# Tuning a minibinder against a bacterial DUF5062 protein

A lone tryptophan marks this site on a bacterial DUF5062 domain-containing protein, where helices present a hydrophobic surface along with several lysines. The starting binder was a 63-residue minibinder with three helices.

Target sequence: MKKHKNEAALLKLALEIGLGYSLKRGFAPLGDKVPEKEKVECVYRLLVQDKLIGPLPSDKEDGPNMKHRLVMWISGKLPKEHPLLQ

Starting binder: QQQQQQESAADRRFRQFLRRFLKRVKSKKARARAKKLLGEDIDDEEEYLDKLIAILAEDIAQQ

The two are predicted to dock like this:
């Protein structure tokens, strides 16, 4: 199920969770002023490394596709009735 | 994780993340749950993820 109208909110949630996960794993923090694109790549690569998500094909490993993969990841973790999935 | 005497750089960074996390959580209930999570020693990173997701999901749903 795809909730495109809420994709930005889902991405924000995915990044907050993923960056916290990165710190729990012992990785160095990204600075507060790091662009969203860098945060997306960092979280994406960590989740792939830990096998929490599947990798994109190498020719599709770009910013938009990484964002979408993170959105799909977090969407699968939310309860089905969650407002962001409506 | 039994390195409580020695606050590593990783522990300090993790606490900073959680303080920022608490600033973003608006509901009192979600804040209390986040503080409880801080006090738990969860070794399983995926379990930690699931609990953190539940806290943020609940906070967003109450807005």
């Amino acid at each position: 199920m795809k909730k495109h109208k809420n994709e930005a909110a889902l991405l924000k949630l995915a990044l907050e969770i993923g960056l916290g996960y990165s710190l729990k794993r012992g990785f160095a923090p990204l600075g507060d002023k790091v662009p969203e694109k860098e945060k997306v790549e960092c979280v994406y690569r960590l989740l792939v490394q830990d096998k929490l998500i599947g990798p994109l094909p190498s020719d599709k490993e770009d910013g938009p596709n990484m964002k979408h993969r993170l959105v799909m990841w977090i969407s699968g973790k939310l309860p089905k009735e969650h407002p962001l999935l409506q | 994780q039994q390195q409580q005497q020695q606050e590593s750089a990783a522990d300090r960074r993790f606490r900073q993340f959680l303080r920022r996390f608490l600033k973003r959580v608006k509901s009192k209930k979600a804040r209390a749950r986040a503080k409880k999570l801080l006090g738990e020693d969860i070794d399983d990173e995926e379990e930690y993820l699931d609990k953190l997701i539940a806290i943020l999901a609940e906070d967003i749903a109450q807005q």

Every verdict on binding here came from a prediction, and the structures were likewise computed, not measured. Each trial was built on the current lead and compared with it, and mutations always refer to the binder.

## 1. R13A+K36R

R13, in helix 1, hydrogen-bonded to the backbone of target G26 and lay against A28 and P29 in the same loop. K36, in helix 2, had no lasting target contact. Predicted binding was about the same, and the pair was dropped. The alanine kept only target P29, while binder F17 picked up target E16.

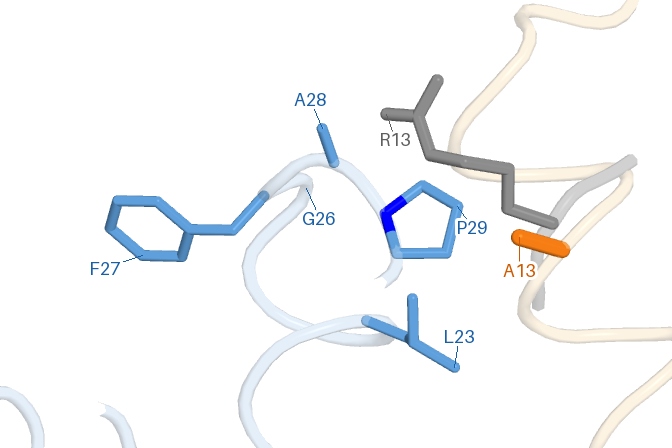
R13A beside target L23 and G26 to P29, with the old side chain gray, the new one orange and target residues blue. Dashes in these pictures mark polar contacts in a single prediction; some don't hold up in repeat predictions, and the text doesn't count them.

## 2. E46R

E46, in helix 3, touched target L52 and formed a salt bridge with target K77. By the model, reversing its charge made little difference, so the lead stayed. Arginine still touched target L52 and hydrogen-bonded to the backbone of target D50, perhaps offsetting the lost bridge. Elsewhere, binder R20 lost its bridge to target D32.

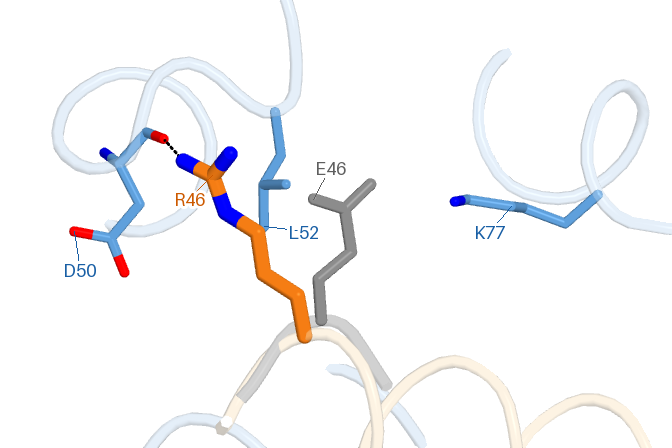
E46R with target D50, L52 and K77.

## 3. Y48K

Y48, in helix 3, rested against target G20 and K24. The lysine variant was expected to be a weaker binder. It could not be placed reliably, but repulsion from target K24 is a plausible cause.

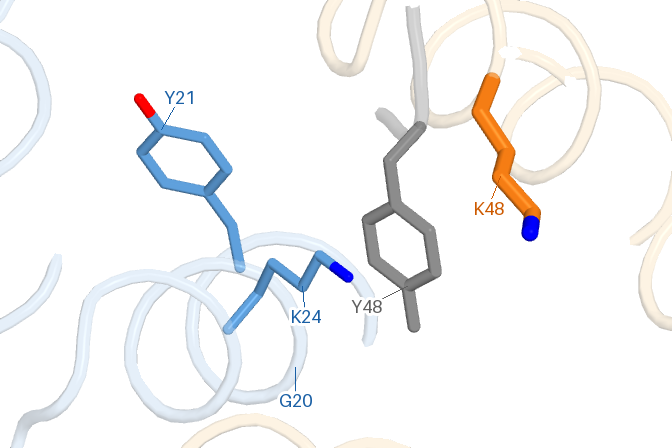
Y48K with target G20, Y21 and K24.

## 4. R13A+I60K

R13 contacted the target's G26 loop, and I60, late in helix 3, sat among target L13, H82 and L84. Together the mutations were predicted to weaken binding, and no dependable pose emerged. Since R13A had been tolerated in trial 1, the likelier cause was a charge in I60's largely nonpolar surroundings.

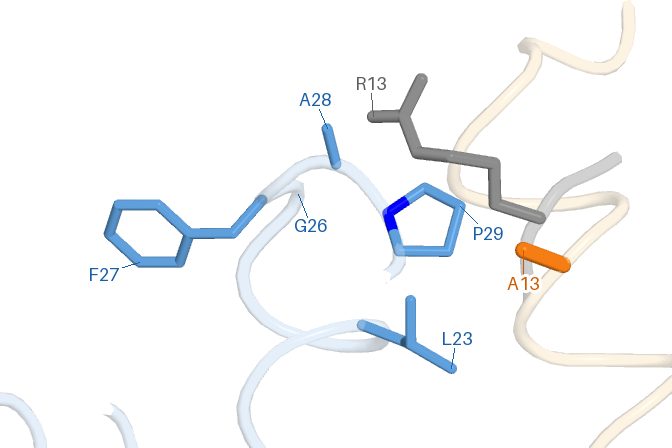
R13A with target L23 and G26 to P29.

## 5. L52P

Binder L52 touched target I17 from the middle of helix 3. With proline there, the design was far less likely to bind, by the model, and its placement was uncertain. Proline lacks the backbone NH used in helical hydrogen bonds, so it may have distorted this contact-bearing turn.

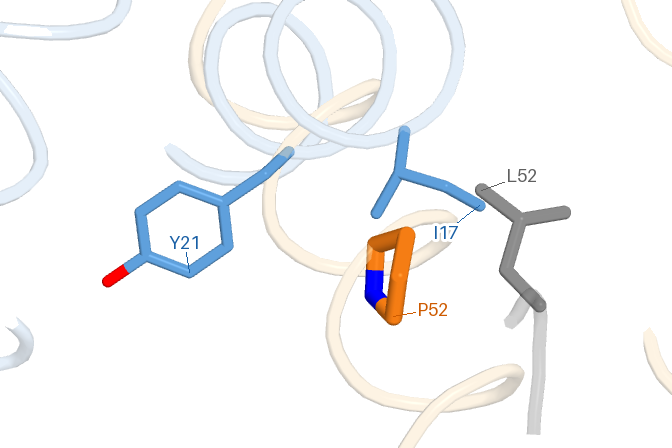
L52P, laid onto the earlier design's pose, with target I17 and Y21.

## 6. R20N+A57V

R20, in helix 1, paired with target D32. A57, in helix 3, touched target H82 and hydrogen-bonded to it through the backbone. The result was expected to be a much weaker binder, with no trustworthy pose. Losing the bridge or crowding position 57 could explain it, but the two were not separated.

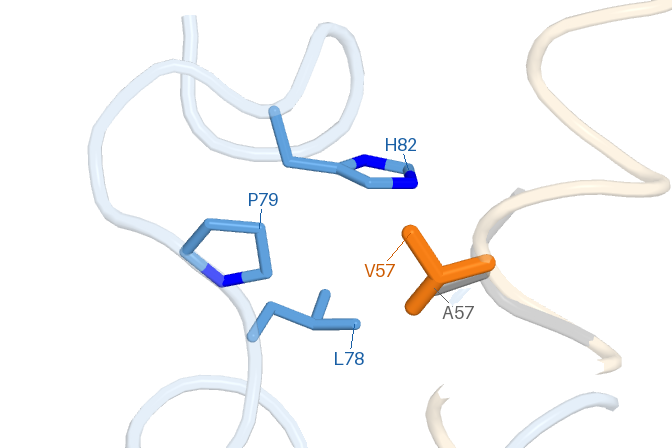
A57V with target L78, P79 and H82.

## 7. R13A

This time the arginine contacting target G26, A28 and P29 was replaced alone. The design was about as likely to bind as before, by the model, and was not kept. Only the P29 contact survived, suggesting that the hydrogen bond to G26 contributed little.

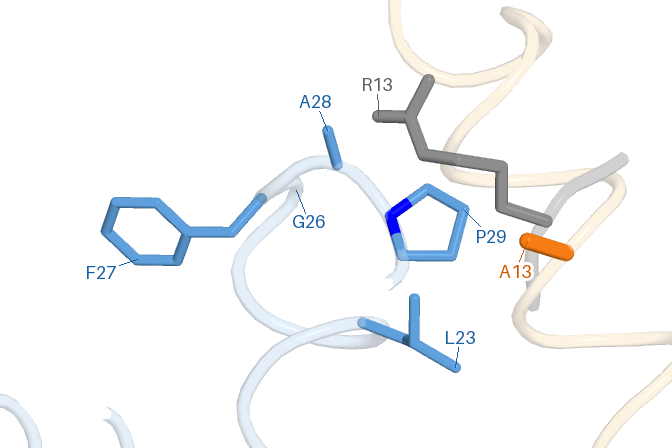
R13A near target L23, G26, A28 and P29.

## 8. L49M

L49, in helix 3, nestled against target I17, Y21 and W73. Methionine was predicted to strengthen binding, and this design became the current lead. It touched the same three residues, so its flexible chain may simply have fitted the aromatic rings better. Binder E45 also gained target K24, while binder L52 and I60 eased away from target I17 and L13, respectively.

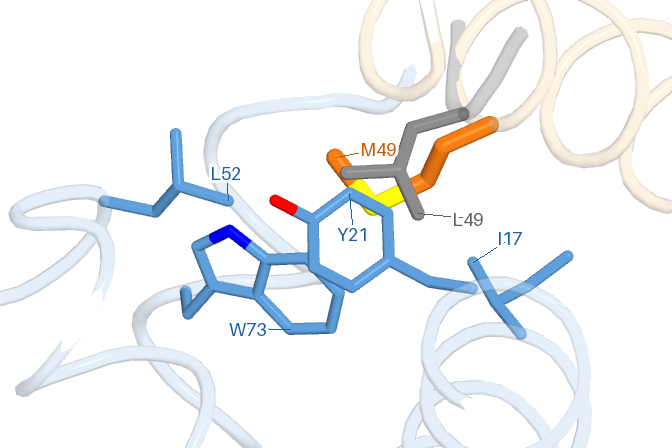
L49M with target I17, Y21, L52 and W73.

## 9. R20L+L52S

Binder R20 bridged to target D32, while binder L52 now only grazed target I17. Predicted binding fell sharply, leaving no reliable structure to inspect. Removing a charge pair and making a hydrophobic position polar could each have contributed.

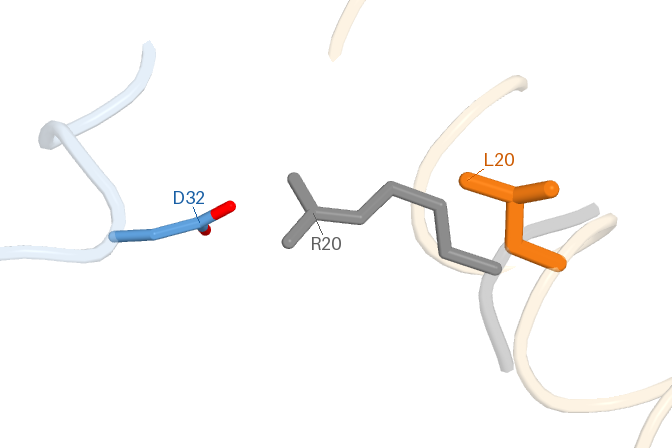
R20L, laid onto the earlier design's pose, with target D32.

## 10. A57I

A57 held a backbone hydrogen bond to target H82. Isoleucine alone made the design far less likely to bind, by the model. No convincing pose was found, but a bulky, branched side chain may have kept helix 3 from settling against the target, which would also fit trial 6.

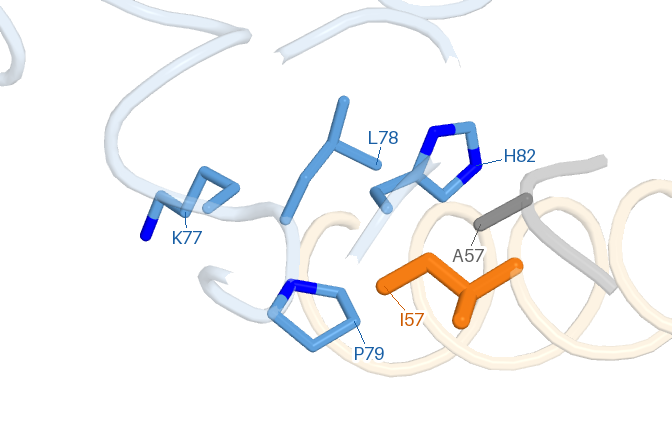
A57I with target K77, L78, P79 and H82.

## 11. E45P+A54P

E45, at the start of helix 3, lay against target Y21, K24 and R25. A54, further along, had no stable target partner. This variant was expected to be a stronger binder, and both prolines were carried forward.

P45 kept all three contacts. Binder D11 gained a salt bridge to target K24, binder L52 regained target I17, and binder A57 met target L13, while binder A57 and I60 both let go of target H82. Proline often suits a helix's first turn, and the one at 54 may have adjusted the helix's path, but neither can be credited alone.

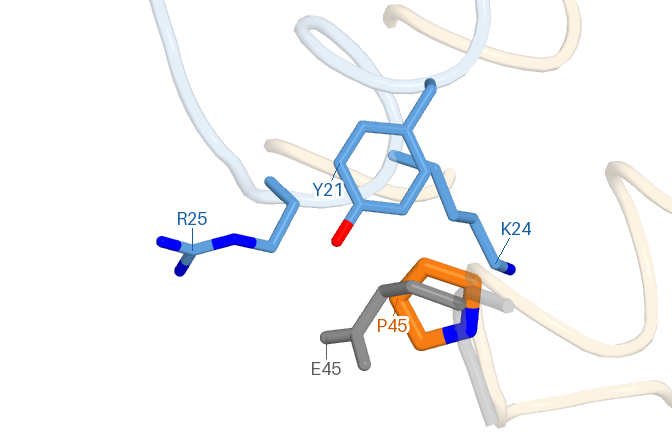
E45P with target Y21, K24 and R25.

## 12. R13A

In the current lead, R13 touched only target P29. Shortening it left predicted binding essentially unchanged, and the lead kept its arginine. Alanine reached P29 too, so little was apparently lost.

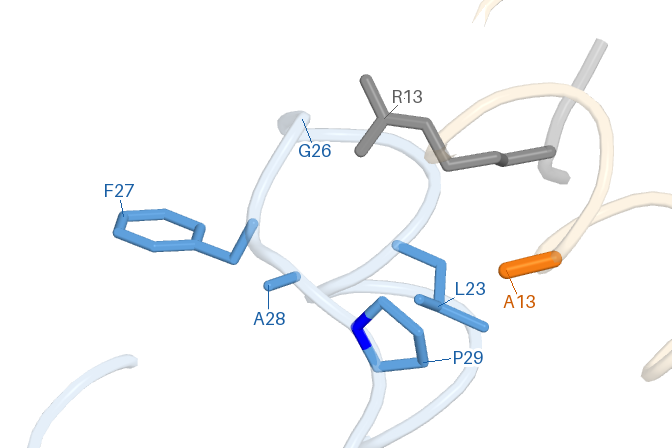
R13A alongside target L23 and G26 to P29.

## 13. F21I

F21, in helix 1, made no persistent contact with the target. The isoleucine version was more likely to bind, by the model, and took over as the lead. I21 made no lasting contact either, and binder L56 lost target L13 and E16, so the contacts do not explain the gain.

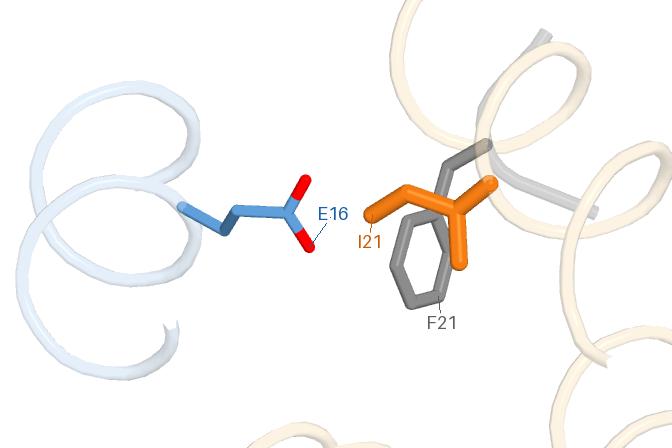
F21I with target E16.

## 14. D44S+Y48A

D44, in the loop before helix 3, had no regular target partner, and Y48 by now touched only target K24. The pair was predicted to strengthen binding, and both were kept.

S44 stayed off the target, and A48 still touched target K24. Binder R13 added target L23 and A28, and binder L56 recovered target E16. Serine may have capped the helix well, or alanine may have allowed a closer fit. Either way, the ring looked dispensable here, which points to lysine itself as the trouble in trial 3.

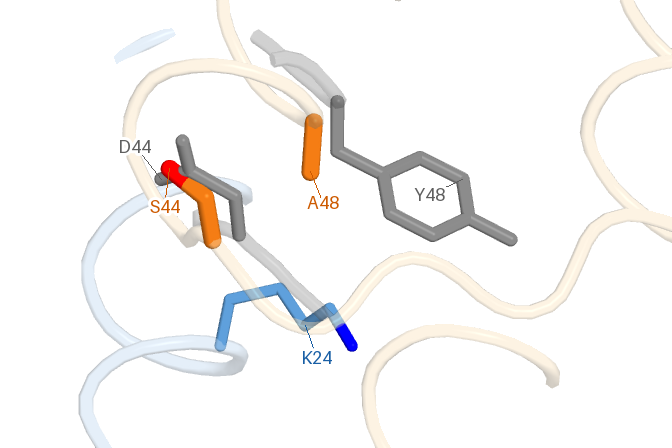
D44S+Y48A with target K24.

## 15. Q5P+E40Q

Neither Q5, early in helix 1, nor the loop residue E40 consistently touched the target. Predicted binding held level, and the lead was unchanged. The replacements also stayed clear of the interface, probably explaining the lack of effect.

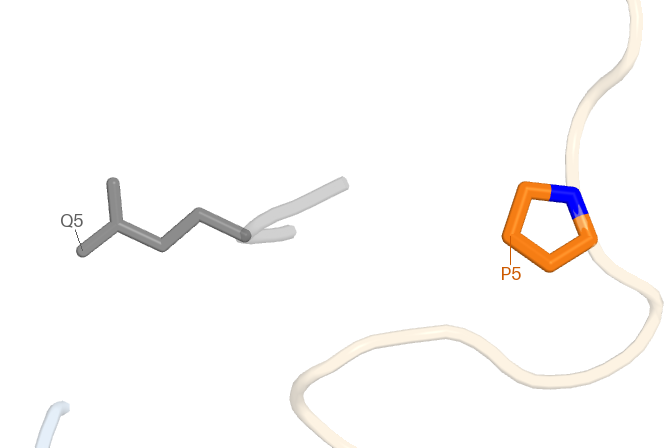
Q5P, with the old binder laid onto the new pose and no target residue near enough to draw.

## 16. E47V

E47 sat in helix 3 without engaging the target. The variant was expected to bind about equally well and was set aside. Valine found no partner either, so the added hydrophobic surface presumably went unused.

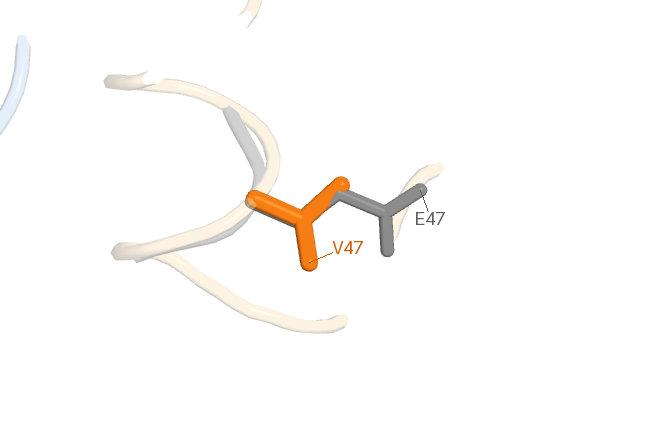
E47V, with no target residue close enough to show.

## 17. L52M+A57L

Binder L52 touched target I17, and binder A57 touched target L13. Changing both was predicted to weaken binding greatly.

M52 contacted target I17 and G20, and L57 reached target L78 and H82. However, binder I60 lost target A9 and K12, and binder A61 lost target L84. Leucine may have levered the end of helix 3 away, consistent with the other large residues tried at 57, though L52M could share the blame.

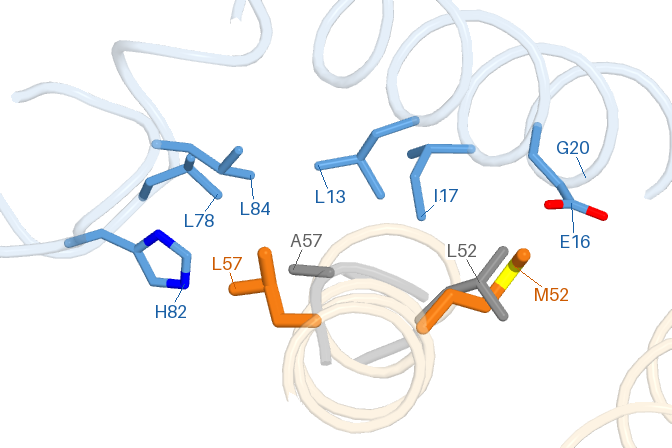
L52M+A57L with target residues including L13, I17, G20, L78 and H82.

## What this target wants

The best design came from trial 14 and carried F21I+D44S+E45P+Y48A+L49M+A54P. It was expected to be a far stronger binder than the start, and its interface was modelled with confidence.

Final binder: QQQQQQESAADRRFRQFLRRILKRVKSKKARARAKKLLGEDIDSPEEAMDKLIPILAEDIAQQ

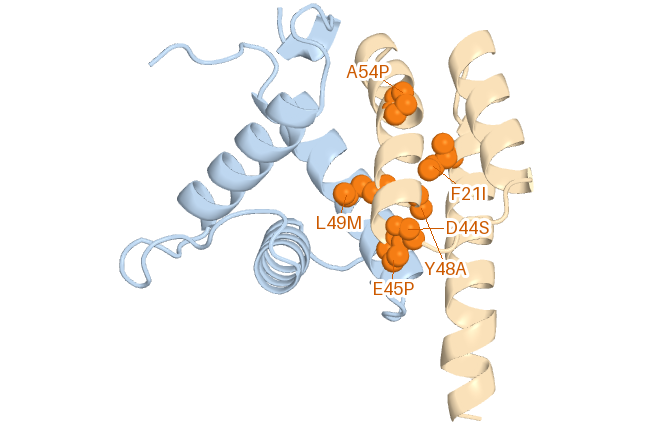
The final complex, with the target pale blue, the binder pale orange and side chains that differ from the start as orange spheres.

The predictions favor a hydrophobic stripe along binder helix 3: methionine at 49 against target I17, Y21 and W73, aliphatic residues at 52, 53 and 56 around target I17, a small alanine at 57, and isoleucine at 60 by target L13 and L84. Binder F14 and F17 covered target G20, while binder P45 and A48 lay against target K24.

Around this core, the modelled interface matched charges. Binder D11 and D50 paired with target K24 and K77, and binder R20 and R24 with target D32 and E16, although none of these binder residues was mutated alone. The backbone of binder I42 also hydrogen-bonded to target K24. Binder positions 13, 46 and 47 tolerated the changes tried.

The predictions argue against bulk at binder position 57, lysine at 48, proline at 52 and, less certainly, a charge at 60 or the loss of arginine at 20.